The surface that this antibody covered was mostly the face of a set of strands, with loops at its edges. It belongs to TPD1 protein homolog 1-like, from Myrtoideae, of which the sequence here may be a single domain. Serines and a glutamine lie on this face among isoleucines and a valine, with arginines toward one side.

The target sequence was: MAVFSHRRLVLHGSSSECTNRDISISQSRDSSSSGIPQFIVQIVNTCAAPRCSPSGIHLHCGWFASARVVNPRRFKRLSYDDCLVNGGEALNPSQIVRFTYSNSFMYPLVFKYAKFC

The starting binder, an antibody Fv with a heavy and a light chain, was: VH: DVQLQESGPSLVKPSQTLSLTCSVTGDSVSSNDWSWIRKFPGNRLEYMGYVSSSGSATYNPSLKSRISITRDTSKNQYYLDLNSVTTEDTATYYCANLALDYWGQGTLVTVSA VL: DIVLTQSPATLSVTPGNSVSLSCRASQSVSIWFHWYQQKSHESPRLLIKYATTRASGIPSRFRGRGRGTRFRLSINSVETEDFGMYFCQQLFQMPWTFGGGTKLEIK

Computed backbone of the complex, before any changes:
């Protein structure tokens, strides 16, 4: 049961608070060929009128690894299936976290949890 | 507040390299990603590419063999070089941040013999 | 490349009336979609980011809708300052692409 132990806020239909639905992730293959496949990841907070931006954003990422260095302030694997976005700093609506990584395949990157003030 | 300003020649001869500078104030070039966009006569917009905060760049494939986007963090500037231009490269060139919510004024570059 | 088709090419409206502009993507771009306004001799101005979120300082008469392949920009009670060009843009996949524009003009 314990859904709340996942550090999620319960959504309300007319709430002005940011929720996990406001964290959007785009991932696509970079068309700029260089041998090993390269992927572009974009992560944005789309909350319309946030009082406090989400922080401590973690994604499911399996055994995320990249042949090219990914800026750890943008995206970093902490442990199996646990990757930290933006160094744990709040992601404001004007901010986009973007990085590229290189691997033979695309990792499924899915919202795991965050702190919603 | 972030401000961007394009500078460079307004006239370039065919086969030469078009070189533009974007000067950034109110933000550090090294802390963000920065774009070049151009608008052709007839209102067609084309995203040309960007340079990342780490200095690596990504380009529109239609331009990949001719385009270079670089930066100089000590001058807080980033640059567009477009090689082997033709009259079809005549356009207004804009610098902008990656999110495209801050744009420069734009500079018209005419390619003519 | 993802092609964005804007319609109509030109839209004539009397100030005070409402309009809706359409943009269709050749494949899904989810919410990675923006609208811009460009008036004569000005740089493009971001109106709507991520399909539905008004950019800072944009009046509430501008509303964005859509997800996936079909997007609309509504302008309620058009004001004289609203006339100009409107462009849609996808930022789902490189190269990022723009629509061909809709000219909003006085009727």
């Amino acid at each position: 049961m314990a859904v709340f132990s996942h550090r999620r806020l319960v959504l309300h239909g007319s709430s002005s608070e940011c929720t996990n639905r406001d964290i959007s992730i785009s991932q696509s293959r970079d068309s700029s060929s260089s041998g090993i496949p390269q992927f572009i990841v974009q992560i944005v907070n789309t909350c319309a009128a946030p009082r406090c931006s989400p922080s401590g954003i973690h994604l499911h990422c399996g055994w995320f690894a990249s042949a090219r260095v990914v800026n750890p302030r943008r995206f970093k694997r902490l442990s199996y299936d646990d990757c930290l976005v933006n160094g744990g700093e709040a992601l404001n609506p004007s901010q986009i976290v973007r990085f590229t990584y290189s691997n033979s395949f695309m990792y499924p990157l899915v919202f795991k949890y965050a702190k919603f003030c | 507040d972030v401000q961007l300003q394009e500078s460079g020649p307004s006239l370039v001869k065919p086969s030469q390299t078009l070189s533009l500078t974007c000067s950034v104030t109110g933000d550090s070039v090294s802390s963000n990603d920065w774009s070049w966009i151009r608008k052709f006569p007839g209102n067609r917009l084309e995203y040309m590419g960007y340079v990342s905060s780490s200095g690596s760049a990504t380009y529109n494939p239609s331009l990949k063999s001719r385009i270079s986007i670089t930066r100089d963090t000590s001058k807080n500037q980033y640059y567009l070089d477009l090689n082997s231009v033709t009259t079809e490269d005549t356009a207004t060139y804009y610098c902008a941040n990656l999110a495209l919510d801050y744009w420069g004024q734009g500079t018209l570059v005419t390619v003519s013999a | 490349d993802i092609v964005l088709t804007q319609s109509p090419a030109t839209l004539s409206v009397t100030p005070g009336n409402s309009v809706s502009l359409s943009c269709r993507a050749s494949q899904s771009v989810s919410i990675w979609f923006h609208w811009y306004q460009q008036k004569s001799h000005e740089s493009p101005r971001l109106l709507i980011k991520y399909a539905t979120t008004r950019a800072s300082g944009i009046p509430s008469r501008f509303r964005g809708r859509g997800r996936g392949t079909r997007f609309r920009l509504s302008i309620n009670s058009v004001e004289t300052e609203d006339f100009g060009m409107y462009f849609c843009q996808q930022l789902f996949q490189m190269p990022w692409t723009f629509g061909g524009g809709t000219k909003l003009e006085i009727k």

Residues are numbered sequentially along each chain, without an antibody numbering scheme. Every structure and effect described here was computed from a model of the complex, and none was measured.

In the starting model, light-chain Trp32 lay across target Ser24, Ile25, Ser26, Gln42, Ile43 and Val44. The backbone of light-chain CDR-L3 made hydrogen bonds to target Ser26 and Gln42, while heavy-chain Asp33 formed salt bridges with target Arg74 and Arg98. This Fv was the first working design, the best so far on which each edit was made.

The first edit changed light-chain tryptophan 96 to leucine, and the variant was predicted to be a far worse binder than the working design. Trp96, in CDR-L3, had only grazed target Gln42, yet with leucine the model found no reliable placement for the antibody. So slight a contact does not explain the loss. This position usually lies where the two variable domains meet, so the large ring may have supported the surrounding loops.

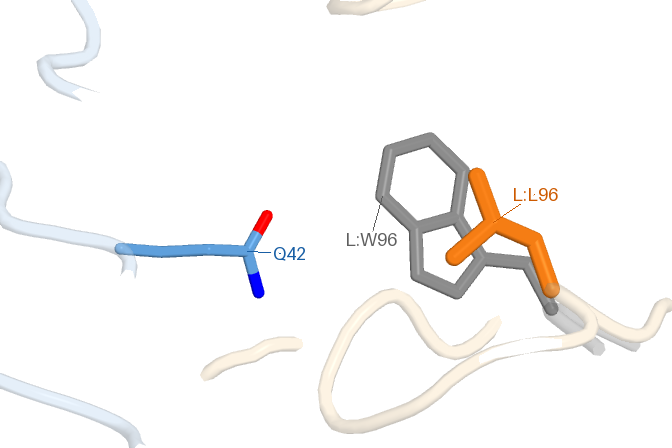
Light-chain tryptophan 96 to leucine beside target Gln42, with the old side chain gray, the new one orange and target residues blue. Throughout, dashed lines are the polar contacts of just the one model drawn; the text goes by what most predictions agree on, which may be fewer bonds.

Predicted affinity after changing light-chain isoleucine 31 to threonine turned out much lower. Ile31, in CDR-L1, had rested against target Ser24, and the variant could not be docked with confidence. Threonine keeps the branched shape but is smaller and carries a hydroxyl, which suggests that this spot needed nonpolar bulk.

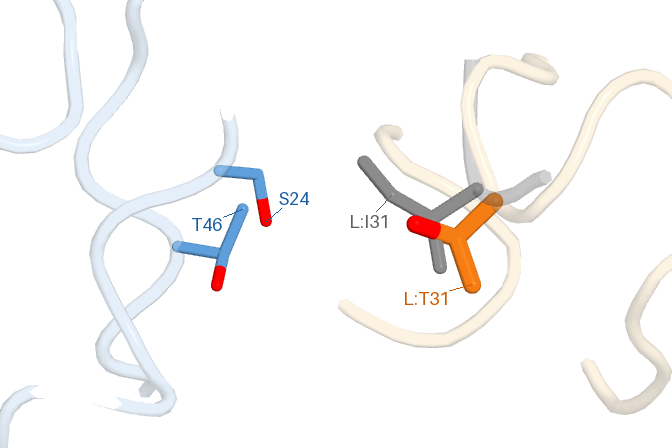
Light-chain isoleucine 31 to threonine near target Ser24 and Thr46, with the variant laid onto the earlier design's pose.

Changing light-chain isoleucine 31 to methionine likely made the binder neither tighter nor looser. Methionine kept the contact with target Ser24. Elsewhere, heavy-chain Leu98 and Ala99 reached target Ile96 and light-chain Lys49 bonded to the backbone of target Pro93, while light-chain Trp32 lost target Ile43 and light-chain Phe92 lost its backbone hydrogen bond to target Ser26. Taken with threonine, this suggests that size and nonpolar character mattered more than branching. Isoleucine stayed.

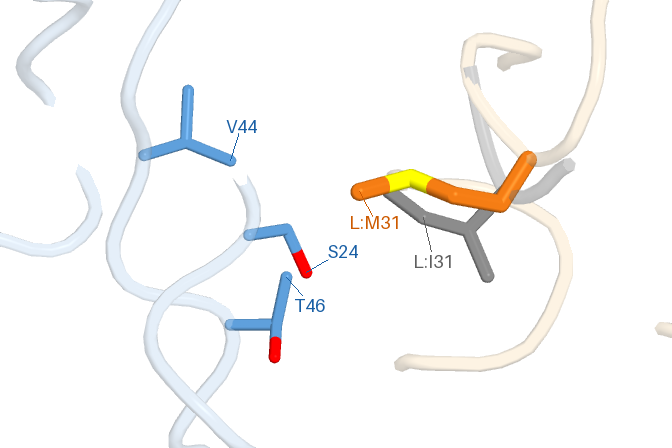
Light-chain isoleucine 31 to methionine, with target Ser24, Val44 and Thr46.

With heavy-chain serine 56 changed to alanine, the design was modelled to be about as good a binder as the working design. Both side chains at this CDR-H2 position only brushed target Arg68, so the hydroxyl apparently contributed little. New contacts from heavy-chain Tyr50 to target Ile40 and from heavy-chain Thr58 to target Asp30 brought no clear benefit, and the edit was not kept.

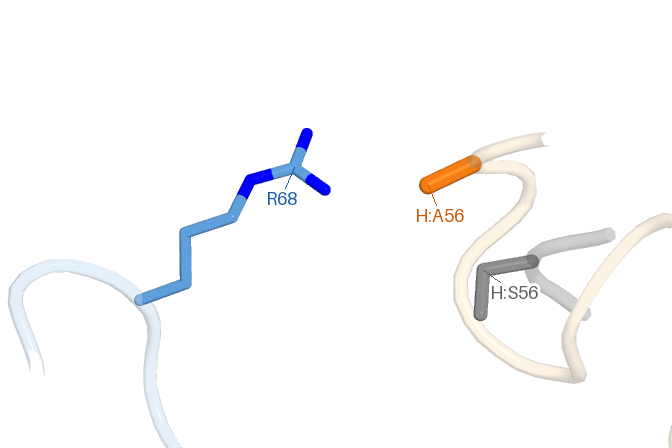
Heavy-chain serine 56 to alanine beside target Arg68.

Computed affinity following the edit of light-chain tryptophan 32 to phenylalanine came out higher. The smaller CDR-L1 ring gave up target Ile43 but still covered Ser24, Ile25, Ser26, Gln42 and Val44. Light-chain Tyr50 gained packing on target Ile96, and heavy-chain Thr58 met target Asp30 with a hydrogen bond, although light-chain Phe92 lost its backbone bond to target Ser26. A compact, wholly nonpolar ring may have let the antibody settle better on the strands. This became the working design.

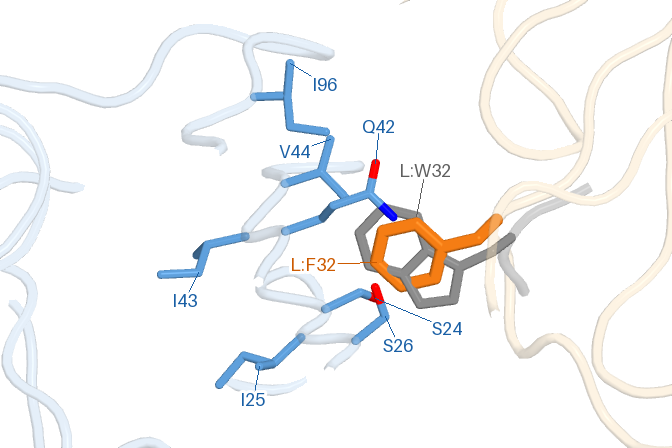
Light-chain tryptophan 32 to phenylalanine, with target Ser24, Ile25, Ser26, Gln42, Ile43, Val44 and Ile96.

Changing light-chain phenylalanine 32 to histidine was predicted to make a much looser binder. Where phenylalanine had spread over the strands from target Ser24 to Val44, histidine left the model without a trustworthy arrangement. Its ring is smaller and more polar than those of phenylalanine and tryptophan, and burying its nitrogens without suitable partners was probably costly.

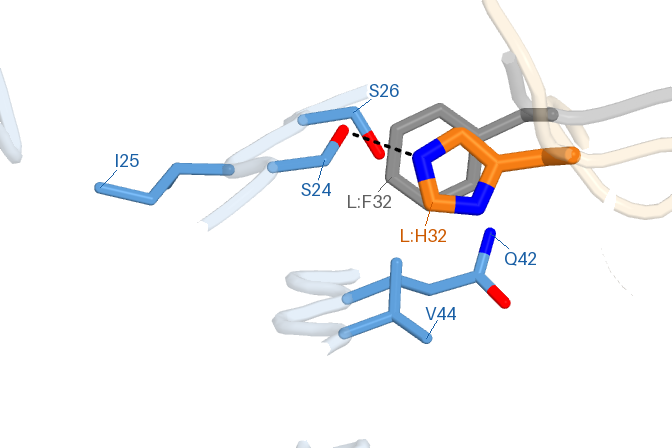
Light-chain phenylalanine 32 to histidine, with target Ser24, Ile25, Ser26, Gln42 and Val44.

The design carrying light-chain lysine 49 to threonine was expected to bind the target far worse than the working design. This framework lysine, just before CDR-L2, had made only glancing contact with target Ser94, and threonine made no consistent contact at all. The size of the drop is not evident from those contacts. A short, branched residue may have disturbed the neighbouring loops.

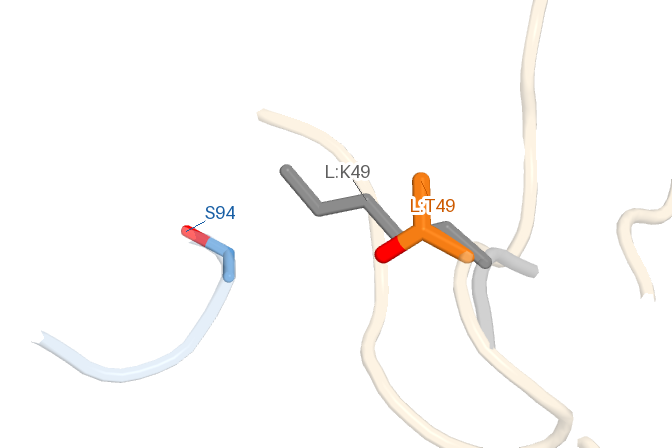
Light-chain lysine 49 to threonine near target Ser94.

Affinity after changing light-chain glutamine 93 to lysine was computed to be lower. The CDR-L3 glutamine had packed against target Ser28, whereas lysine hardly reached it. A charged tip tends to stay in water, which may have drawn the side chain away from a surface that a neutral amide could lie against.

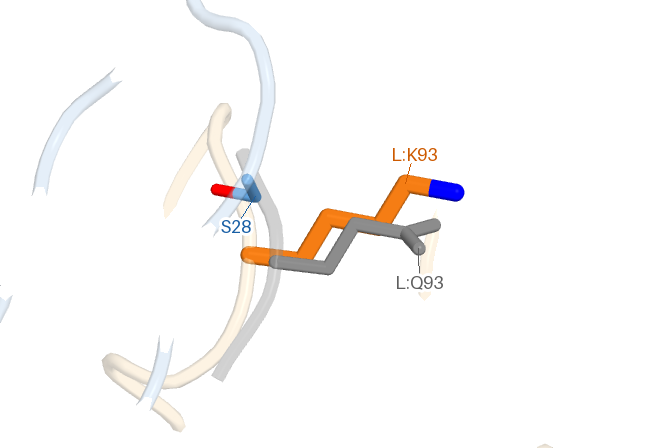
Light-chain glutamine 93 to lysine beside target Ser28.

Changing heavy-chain threonine 58 to valine likely made the binder tighter. Threonine, in CDR-H2, had both packed against target Asp30 and hydrogen bonded to it. Valine has nearly the same shape with a methyl in place of the hydroxyl, so it lost the bond, kept the packing and added contact with target Ile40. An exposed hydrogen bond competes with water, and covering a nonpolar side chain was plausibly worth more. Val58 joined Phe32 in the working design.

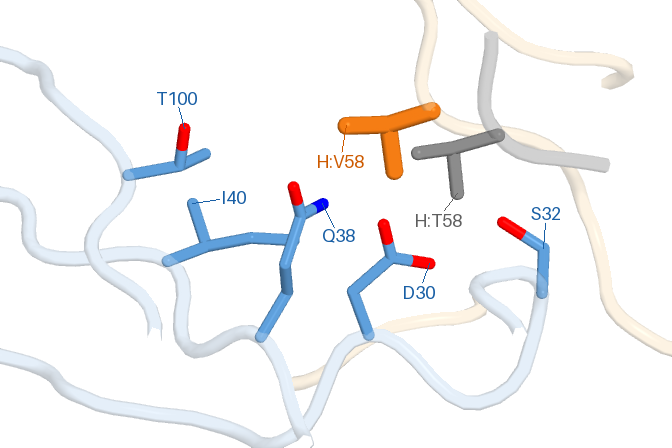
Heavy-chain threonine 58 to valine, with target Asp30, Ser32, Gln38, Ile40 and Thr100.

The variant with light-chain threonine 53 changed to asparagine was predicted to bind about as well as the working design. Threonine, in CDR-L2, had only skimmed target Ser94, and asparagine formed a hydrogen bond to it. The new bond probably did little more than replace bonds to water, and threonine was retained.

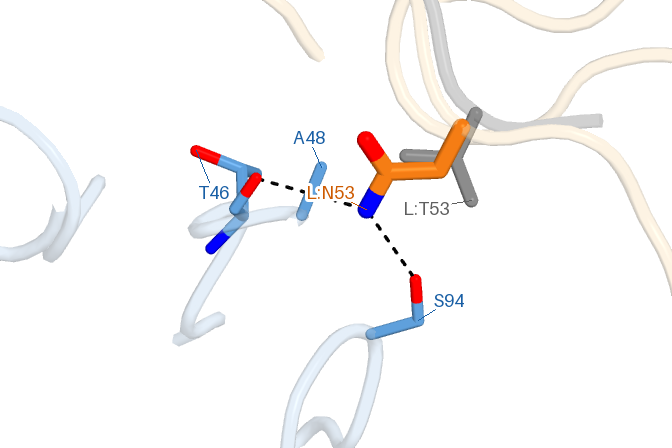
Light-chain threonine 53 to asparagine, with target Thr46, Ala48 and Ser94.

Modelled affinity following the edit of heavy-chain aspartate 33 to threonine fell sharply. In the working design, this CDR-H1 aspartate was by now only lightly in touch with target Arg74 and Arg98. With threonine the antibody took a different pose, in which the new side chain lay against target Thr46. Charges attract over a distance, so the aspartate may have helped orient the antibody even without close salt bridges.

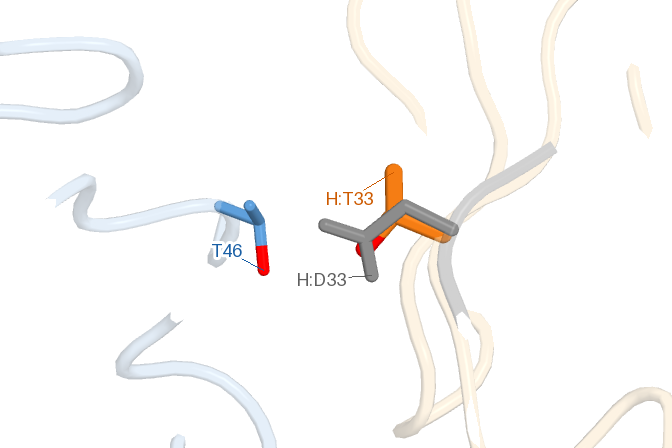
Heavy-chain aspartate 33 to threonine near target Thr46, with the old binder laid onto the new pose.

Changing light-chain phenylalanine 32 to tyrosine was expected to loosen binding greatly. The model no longer settled on a dependable complex, although only a hydroxyl had been added to the ring covering target Ser24, Ile25, Ser26, Gln42 and Val44. Tryptophan had been accommodated, so bulk alone is an unlikely cause. More probably, the hydroxyl at the ring's tip found neither room nor a partner.

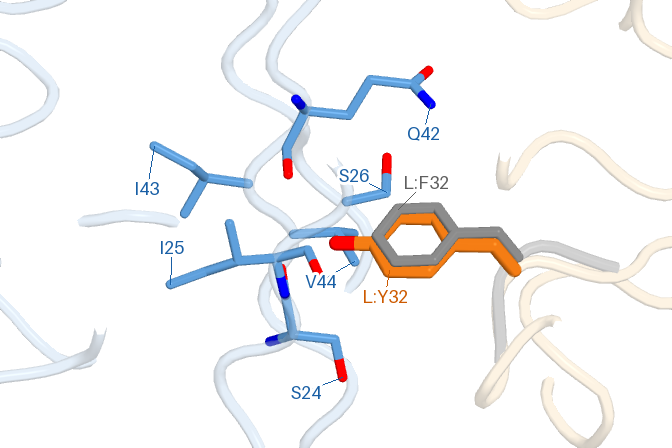
Light-chain phenylalanine 32 to tyrosine, with target Ser24, Ile25, Ser26, Gln42, Ile43 and Val44 and the variant laid onto the earlier design's pose.

With heavy-chain tyrosine 59 changed to asparagine, the design was computed to be roughly as good a binder as the working design. This CDR-H2 position lost its packing against target Ser32 but kept its backbone hydrogen bond to that residue. The ring thus seemed dispensable, as one might expect where the main chain makes the bond. The edit was not carried forward.

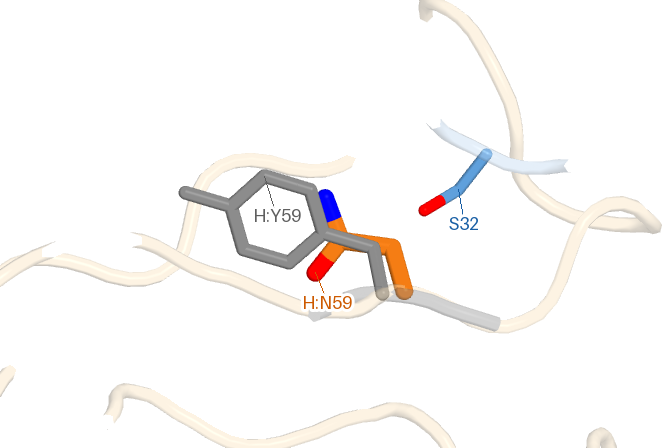
Heavy-chain tyrosine 59 to asparagine beside target Ser32.

Predicted affinity after changing heavy-chain tyrosine 50 to phenylalanine was lower. The CDR-H2 tyrosine had lightly touched target Ile40, Arg98 and Thr100, and phenylalanine no longer reached Arg98. Since the hydroxyl had bonded to that arginine in the starting model, it may still have offered a useful polar partner.

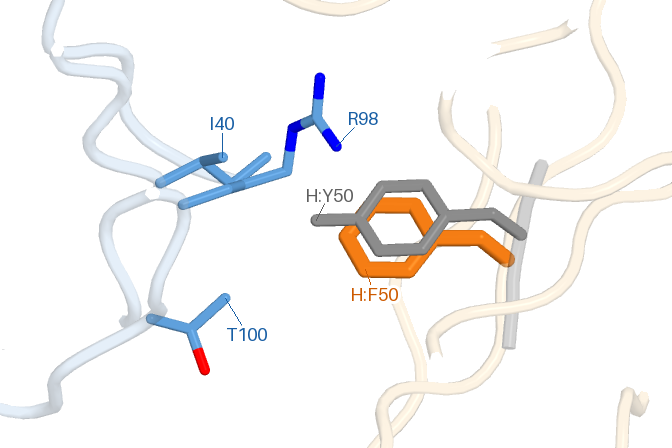
Heavy-chain tyrosine 50 to phenylalanine, with target Ile40, Arg98 and Thr100.

Changing light-chain methionine 94 to leucine likely gave a tighter binder. Methionine, in CDR-L3, had packed on target Ile40. Leucine kept that contact, added packing on target Ser28 and Asp30, and bonded to Ser28 through its backbone. Its less flexible side chain may have seated the loop more snugly, outweighing the loss of contacts from heavy-chain Ser53 to target Arg74, heavy-chain Pro61 to target Ser31 and light-chain Lys49 to target Ser94. The edit was kept.

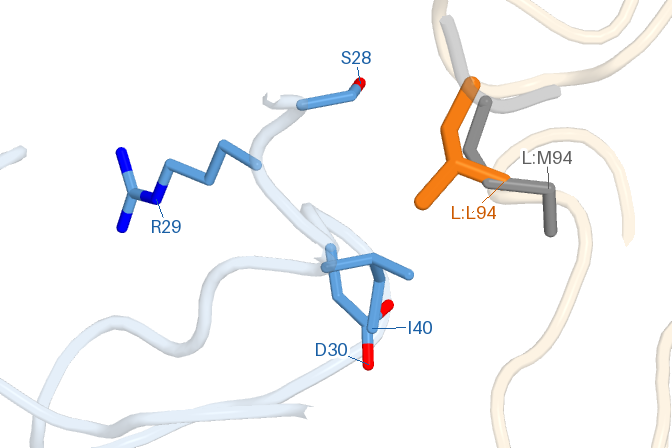
Light-chain methionine 94 to leucine, with target Ser28, Arg29, Asp30 and Ile40.

The best design overall therefore combined light-chain Phe32 and Leu94 with heavy-chain Val58. It was predicted to bind far better than the start, and its interface was modelled with confidence.

Its sequence was: VH: DVQLQESGPSLVKPSQTLSLTCSVTGDSVSSNDWSWIRKFPGNRLEYMGYVSSSGSAVYNPSLKSRISITRDTSKNQYYLDLNSVTTEDTATYYCANLALDYWGQGTLVTVSA VL: DIVLTQSPATLSVTPGNSVSLSCRASQSVSIFFHWYQQKSHESPRLLIKYATTRASGIPSRFRGRGRGTRFRLSINSVETEDFGMYFCQQLFQLPWTFGGGTKLEIK

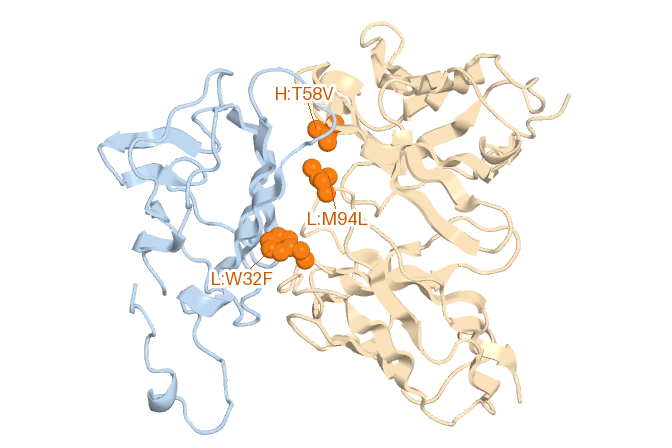
The whole final complex, with the target pale blue, the binder pale orange and the side chains that differ from the start as orange spheres.

On this target, the predictions favored nonpolar side chains of the right shape laid against the strands. Light-chain position 32 did best with phenylalanine over target Ser24 to Ser26, Gln42 and Val44, and position 31 beside it accepted isoleucine or methionine. Light-chain Leu94 and heavy-chain Val58 suited the patch around target Asp30 and Ile40. Light-chain Tyr50 on target Val44 and Ile96, heavy-chain Leu98 on target Arg98, and the backbone bond from light-chain Leu91 to target Gln42 also formed part of the interface, though they were never varied.

The predictions also favored keeping heavy-chain Asp33 and Tyr50 on the arginine-bearing side, along with light-chain Lys49 and Trp96, despite their sparse contacts. They argued against threonine at light-chain 31, histidine or tyrosine at light-chain 32, and lysine at light-chain 93. Heavy-chain 56 and 59 and light-chain 53 tolerated the edits tried, and an extra hydrogen bond at the rim brought no predicted gain.